Designing a nanobody against the sulfur carrier protein CysO

The surface this nanobody covers on CysO, from the Asgard group, is a largely hydrophobic patch of strands, bordered by polar loops and a bit of helix. Every structure and outcome here is predicted; none rests on a binding measurement.

Target sequence: MANVEIITFTRIKEIIGKKKFYYEANSIEDLLNSFFEKYGDILKDEILDNDGKIKKHYRIIVNGRNINILDGFRTKLNDGDMVALMPAIAGGN

Starting nanobody: QVQLVESGGGLAQAGGSLRLSCAASGRISSDGAMAWFRQPPGKEREFVAAGFVGIDFTYYADSVKGRFTISRDNAKNTVYLQMNSLKPEDTAVYYCAATNSDNFIEPSDYDYWGQGTQVTVSS

Predicted complex (target, then binder):
């Protein structure tokens, strides 16, 4: 089990209740499944579309890289990795 | 089009400080990052730090964590790099860059680049 740092923003932060925390997971899929079990369908519906894909206004970033250029949900996690669950934010300051 | 102009480079002693500025003309989207890269003599450009428009999030290369701070003045459309505890290894041409891409760690992720400003740290 890898111990990774999770960083959340906006609605995802509101649902999870934490901005930055450590979590144990071996992959992005493992992480997300664990989160959905813990935080419920409200989080799942916020992050995933009806096809089970990450919604276009969210990004999952591992050490500065979108998982879309890695192995997607199968992206493996290592101790000390940083995982950011980042929304696209409109420029409305 | 976005144009980026860096300033603030120069010569520093080891242990000293410099502050770089990057003024952007034009607008970067709310999803975009502004970042600093550097190219040490004889080496490839490497990531230094990134900050984001509209999100309170900064990301740093391990080699500069705790010594460098990226910040942003949205009213002036300017990003800064405060460089403290400088080391000879920090000697490089420093580039400001901007992207609307989802990825922000590689030079190829960036669409707009400044001309660079030389930072030289003597021992």
């Amino acid at each position: 089990m890898a111990n990774v740092e999770i960083i959340t923003f906006t609605r995802i932060k509101e649902i999870i209740g934490k901005k930055k925390f450590y979590y144990e997971a071996n992959s992005i899929e493992d992480l997300l499944n664990s989160f959905f079990e813990k935080y419920g369908d409200i989080l799942k519906d916020e992050i995933l579309d009806n096809d089970g894909k990450i919604k276009k206004h969210y990004r999952i970033i591992v050490n500065g890289r979108n998982i879309n250029i890695l192995d997607g949900f199968r992206t493996k996690l290592n101790d000390g990795d940083m995982v950011a669950l980042m929304p696209a934010i409109a420029g409305g300051n | 089009q976005v144009q980026l102009v860096e300033s603030g480079g120069g010569l520093a002693q080891a242990g000293g400080s410099l502050r770089l500025s990057c003024a952007a003309s034009g607008r970067i989207s709310s999803d975009g990052a502004m970042a600093w890269f550097r190219q040490p003599p004889g080496k490839e450009r490497e990531f230094v730090a990134a900050g984001f428009v509209g999100i309170d999030f900064t990301y740093y290369a391990d080699s500069v964590k705790g010594r460098f701070t990226i910040s942003r003045d949205n009213a002036k459309n300017t990003v800064y790099l405060q460089m403290n505890s400088l080391k000879p290894e920090d000697t490089a041409v420093y580039y400001c860059a901007a992207t609307n891409s989802d990825n922000f760690i590689e030079p190829s992720d960036y669409d707009y680049w400044g001309q660079g400003t030389q930072v030289t740290v003597s021992s």

Numbering runs sequentially along each chain, without an antibody scheme. At the start, the nanobody's CDR2 loop lies against target F9, N63, M82 and M86, while CDR3 meets target R59, I61, G64, R65, N66 and I69. Each variant makes one or more swaps in the working design, the best nanobody so far, and is compared with it.

1. What does N100->M do in CDR3? Prediction: Binding is essentially unchanged. Neither the polar asparagine nor the greasier methionine keeps a steady contact with the target, which probably explains the indifference. The starting nanobody remains the working design.

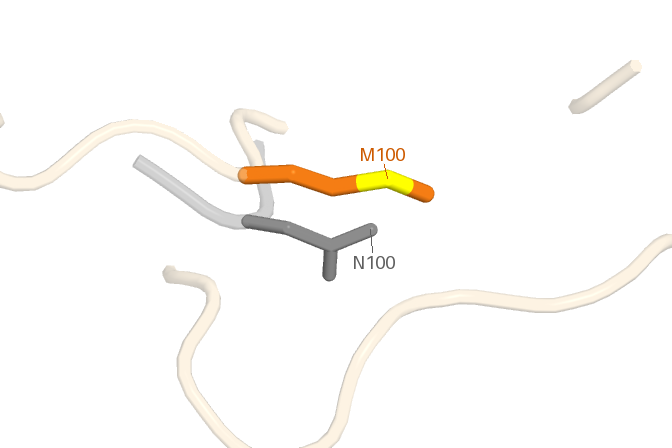
N100->M has no target residue near enough to draw; close-ups show old side chains in gray, new ones in orange and target residues in blue. Dashes in these pictures mark polar contacts in a single prediction; some don't hold up in repeat predictions, and the text doesn't count them.

2. How do D102->L and E106->D fare together in CDR3? Prediction: The pair is predicted to weaken binding. D102 forms a salt bridge with target R59 and a hydrogen bond with target N66, while E106 pairs with target R65. The variant has no reliable pose. Leucine can make neither of D102's polar bonds, a plausible cause, though this variant cannot separate the swaps. Both are dropped.

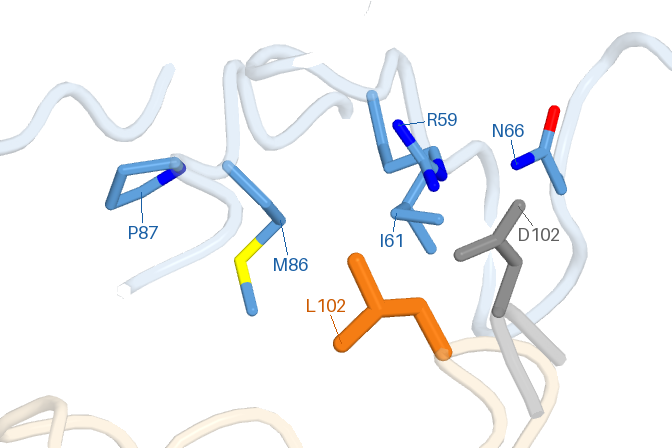
D102->L beside target R59, I61, N66, M86 and P87.

3. What follows from Y59->I in CDR2 with F104->Q in CDR3? Prediction: A large predicted loss, with no dependable placement on the target. Y59 rests on target N63 and M82; F104 rests on target I61 and G64 and makes a backbone-to-backbone hydrogen bond with G64. Removing both aromatic rings probably costs packing at both sites. Neither swap is kept.

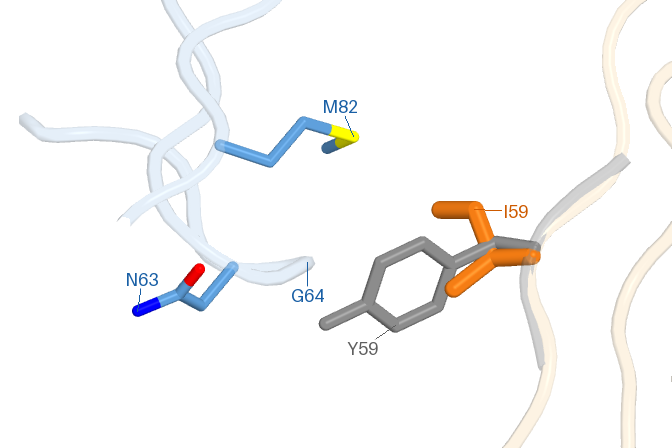
Y59->I, overlaid on the earlier pose, with target N63, G64 and M82.

4. What happens with N103->V in CDR3? Prediction: Predicted binding is much weaker. The asparagine hydrogen-bonds to the backbone of target N66 and leans on target I69. Valine offers a hydrophobic surface but no polar side-chain group, so the missing bond may be why the model finds no convincing pose. N103 stays.

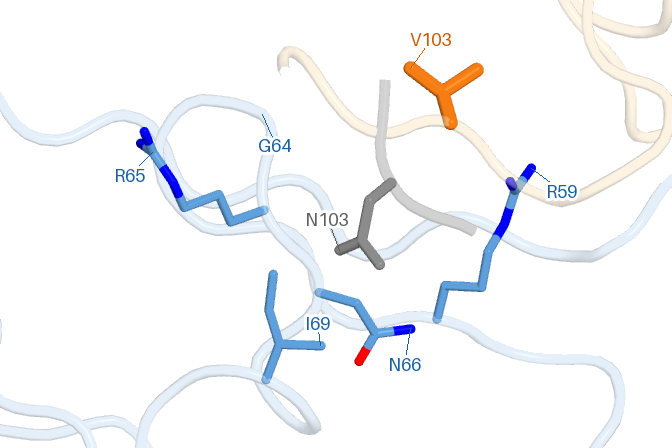
N103->V, overlaid on the earlier pose, with target R59, G64, R65, N66 and I69.

5. And I105->P, further along CDR3? Prediction: This swap is predicted to diminish binding sharply, leaving the pose uncertain. Isoleucine lies against target G64 and R65. Proline restricts the backbone and lacks an amide hydrogen, so it may distort the loop just where neighboring F104 bonds to the target. It is discarded.

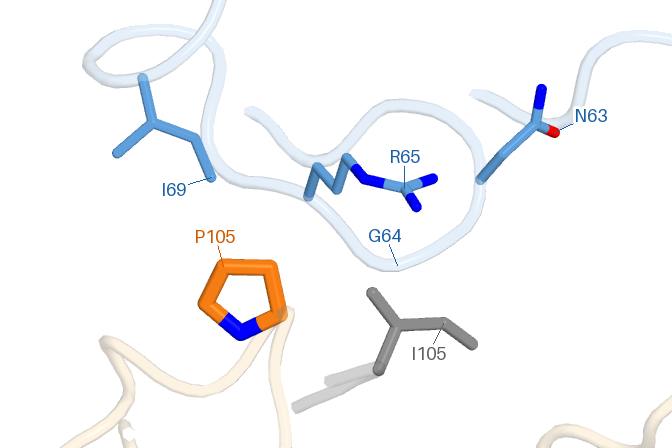
I105->P, overlaid on the earlier pose, with target N63, G64, R65 and I69.

6. What comes of G54->V in CDR2 with D102->W and F104->M in CDR3? Prediction: Predicted binding is greatly reduced, and no trustworthy pose emerges. G54 has no steady target contact, although glycine can allow turns that valine resists. Tryptophan removes the charge facing target R59, and methionine replaces the ring on target I61. Any of these could matter, and none is retained.

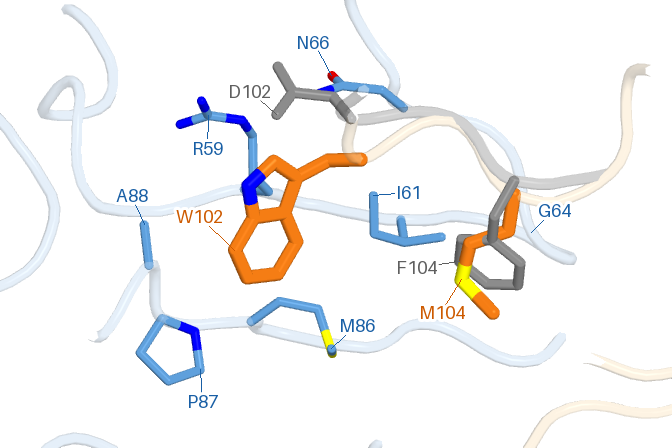
D102->W and F104->M near target R59, I61, G64, N66, M86, P87 and A88.

7. How does I55->L in CDR2 fare with N100->M and I105->V in CDR3? Prediction: Predicted binding is stronger. L55 keeps isoleucine's contact with target F9 and also reaches target P87. M100 grazes target I89 and A90, V105 preserves the packing against target G64 and R65, and D102 gains a backbone hydrogen bond to target R59. Leucine's different branching may suit this hydrophobic patch, but the gain belongs to the set. All three swaps enter the working design.

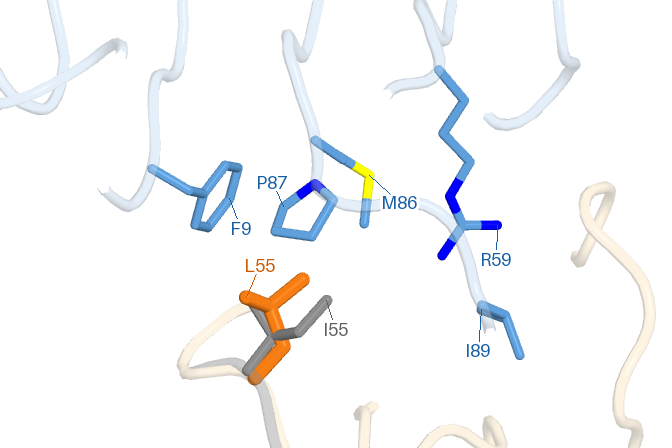
I55->L among target F9, R59, M86, P87 and I89.

8. What does L55->T do in CDR2? Prediction: Predicted binding is far weaker. Threonine loses target F9 and P87 and only brushes target M86, while D102's backbone bond to target R59 disappears. Nanobody D56 gains a salt bridge with target K19 and F57 reaches target A84, without making up the difference. Position 55 apparently needs a larger, nonpolar side chain, so leucine stays.

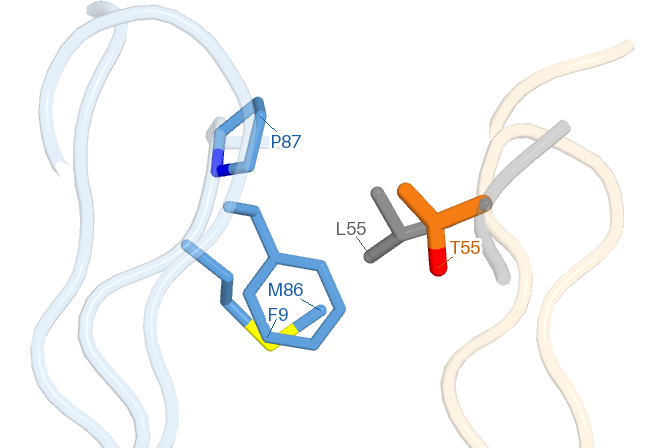
L55->T near target F9, M86 and P87.

9. What is the effect of F104->N in CDR3? Prediction: A large predicted loss, and the model cannot place the variant with confidence. Asparagine could in principle keep the backbone bond to target G64, but its small polar side chain is a poor cover for target I61. This single swap suggests that the ring's packing matters. F104 is retained.

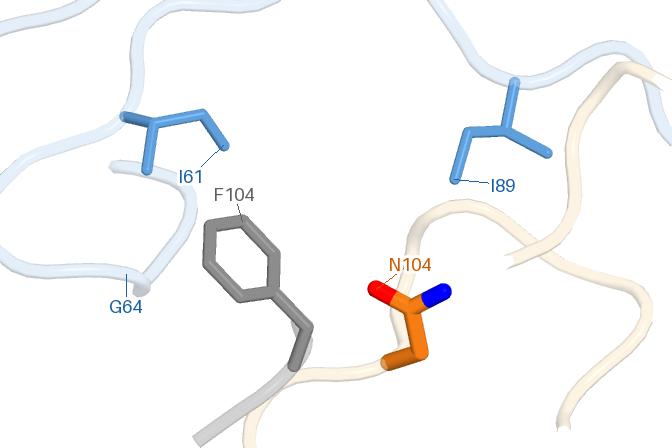
F104->N, overlaid on the earlier pose, with target I61, G64 and I89.

10. What about Y59->T in CDR2 with F104->W in CDR3? Prediction: Predicted binding is reduced. Tryptophan preserves the packing on target I61 and G64 and the backbone bond to G64. Threonine loses target N63 and scarcely reaches target M82, and D102's backbone bond to target R59 is lost. The contacts point toward position 59, though tryptophan is not tested alone. Both swaps are dropped.

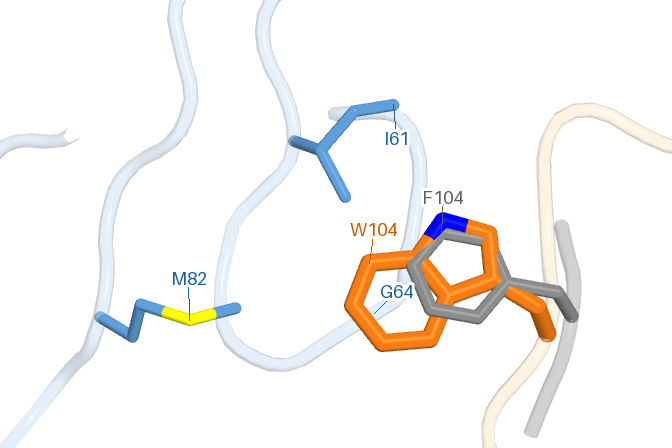
F104->W beside target I61, G64 and M82.

11. How does CDR2 respond to L55->F, F57->D and Y59->L? Prediction: The combination is predicted to weaken binding greatly, with no reliable pose. In the working design, L55 meets target F9 and P87, F57 spans target I7, F9, M82 and M86, and Y59 meets target N63 and M82. Putting a charge on F57's hydrophobic patch is a likely liability, but the other swaps may contribute. None is kept.

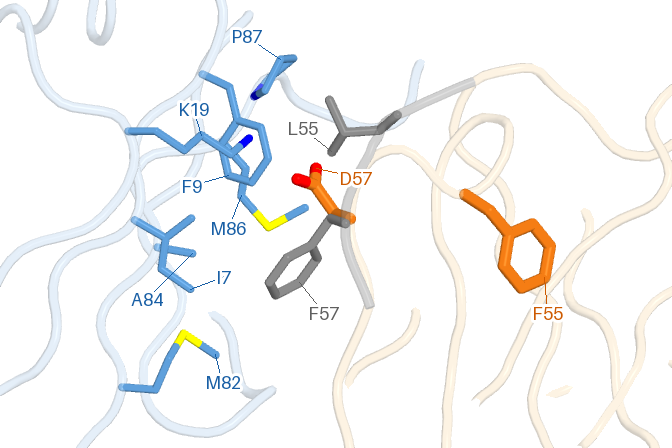
F57->D and L55->F, overlaid on the earlier pose, with target I7, F9, K19, M82, A84, M86 and P87.

12. What do S101->Y, V105->D and E106->D do in CDR3? Prediction: Predicted binding is much weaker, and the placement becomes uncertain. S101 only skims target R59 and I89, V105 lies against target G64 and R65, and E106 pairs with R65. Extra negative charge might seem to suit that arginine, but losing valine's nonpolar packing or adding a bulky tyrosine could outweigh it. The working design stands.

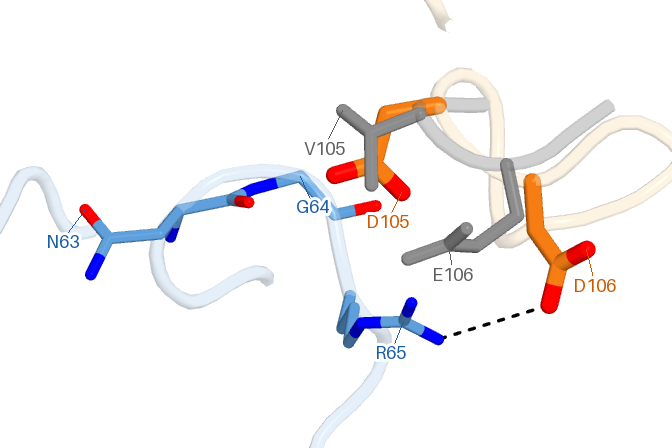
V105->D and E106->D near target N63, G64 and R65.

13. What happens in CDR1 with S29->L and D31->S? Prediction: The pair is predicted to boost binding. Position 29 has no steady target contact before or after. S31 keeps aspartate's hydrogen bond to the backbone of target A90 but gives up the packing on target I89, and D102's backbone bond to target R59 goes too. These contacts do not explain the gain, though shedding a charge beside a nonpolar loop might help. Both swaps join the working design.

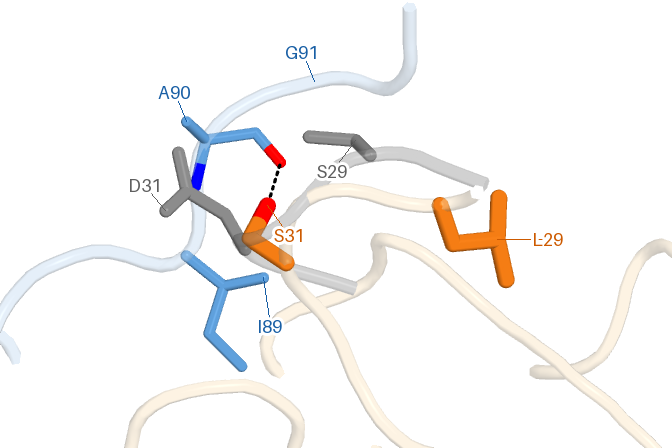
D31->S and S29->L with target I89, A90 and G91.

14. What does E106->D do by itself in CDR3? Prediction: Predicted binding is improved. Glutamate both packs against target R65 and forms a salt bridge with it; the shorter aspartate keeps just the bridge. It may hold that charge pair with less flexibility, but the contacts alone do not show why it does better. This suggests that the companion swaps drive the losses in variants 2 and 12, although their backgrounds differ. D106 is carried forward.

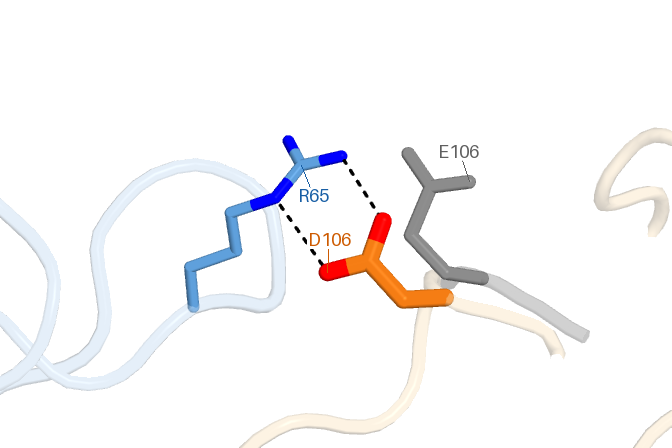
E106->D beside target R65.

15. How does Y59->R in CDR2 fare with S101->N and V105->I in CDR3? Prediction: A large predicted loss, without a convincing pose. S101 only grazes target I89, and isoleucine at 105 fits against target G64 and R65 in the starting nanobody. Suspicion therefore falls on the charged arginine replacing the ring on target N63 and M82, though it is not isolated. All three are discarded.

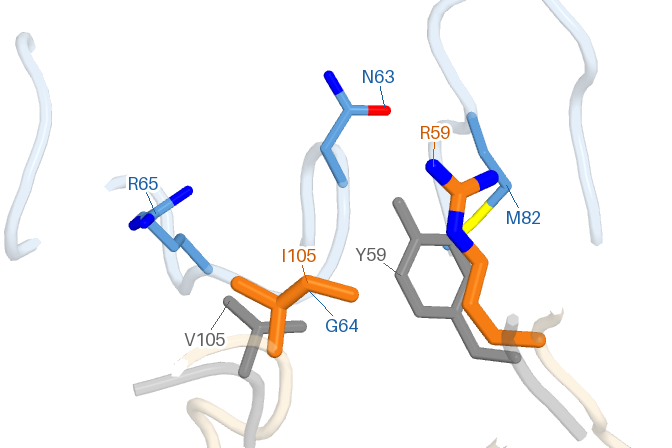
Y59->R and V105->I near target N63, G64, R65 and M82.

16. What results from L55->I in CDR2 with D102->P and N103->D in CDR3? Prediction: Predicted binding is greatly reduced, and no dependable pose is found. Isoleucine restores the starting residue in place of the leucine on target F9 and P87. D102 now bonds to target R59, N66 and the backbone of I89, links that proline's side chain cannot make. Aspartate at 103 cannot donate a side-chain hydrogen bond to the backbone of target N66. The CDR3 swaps are the likelier culprits, and the working design is unchanged.

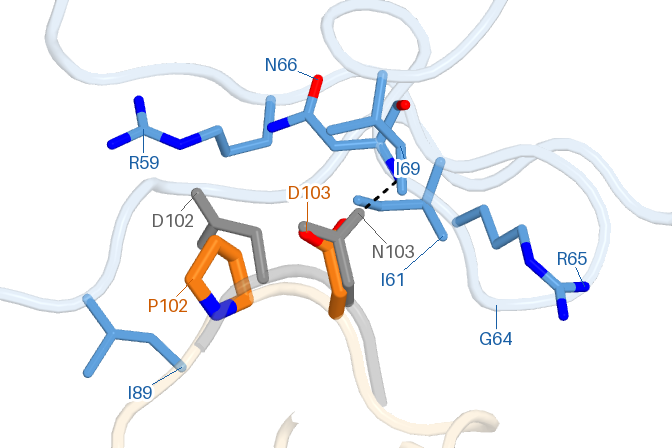
D102->P and N103->D among target R59, I61, G64, R65, N66, I69 and I89.

The best design overall is variant 14, carrying S29->L, D31->S, I55->L, N100->M, I105->V and E106->D. Its modelled interface is confident, and its predicted binding is much stronger than at the start.

Final nanobody: QVQLVESGGGLAQAGGSLRLSCAASGRILSSGAMAWFRQPPGKEREFVAAGFVGLDFTYYADSVKGRFTISRDNAKNTVYLQMNSLKPEDTAVYYCAATMSDNFVDPSDYDYWGQGTQVTVSS

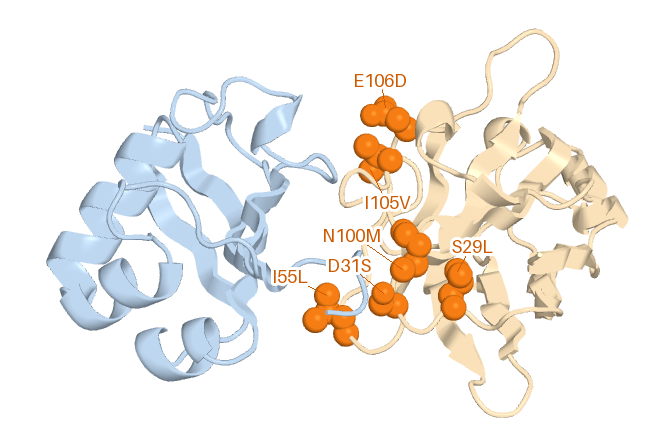
The whole final complex, with the target pale blue, the nanobody pale orange and side chains that differ from the start as orange spheres.

What does this target want from a binder? The predictions favor hydrophobic cover from CDR2: leucine at 55 on target F9 and P87, F57 on target I7, F9 and M82, and Y59 on target N63 and M82. In CDR3 they favor an aromatic ring at 104 over target I61, with a backbone bond to target G64, and a branched nonpolar residue at 105. Around these sit the polar links: D102 to target R59 and N66, N103 to the backbone of target N66, and an acid at 106, preferably aspartate, to target R65. In CDR1, S31 bonds to the target backbone, at I89 in the final model.

The clearest things to avoid are threonine at 55, valine at 103, asparagine at 104 and proline at 105, each a large predicted loss alone. Replacing F57, Y59 or D102 also looks unfavorable, though that evidence comes only from combined swaps.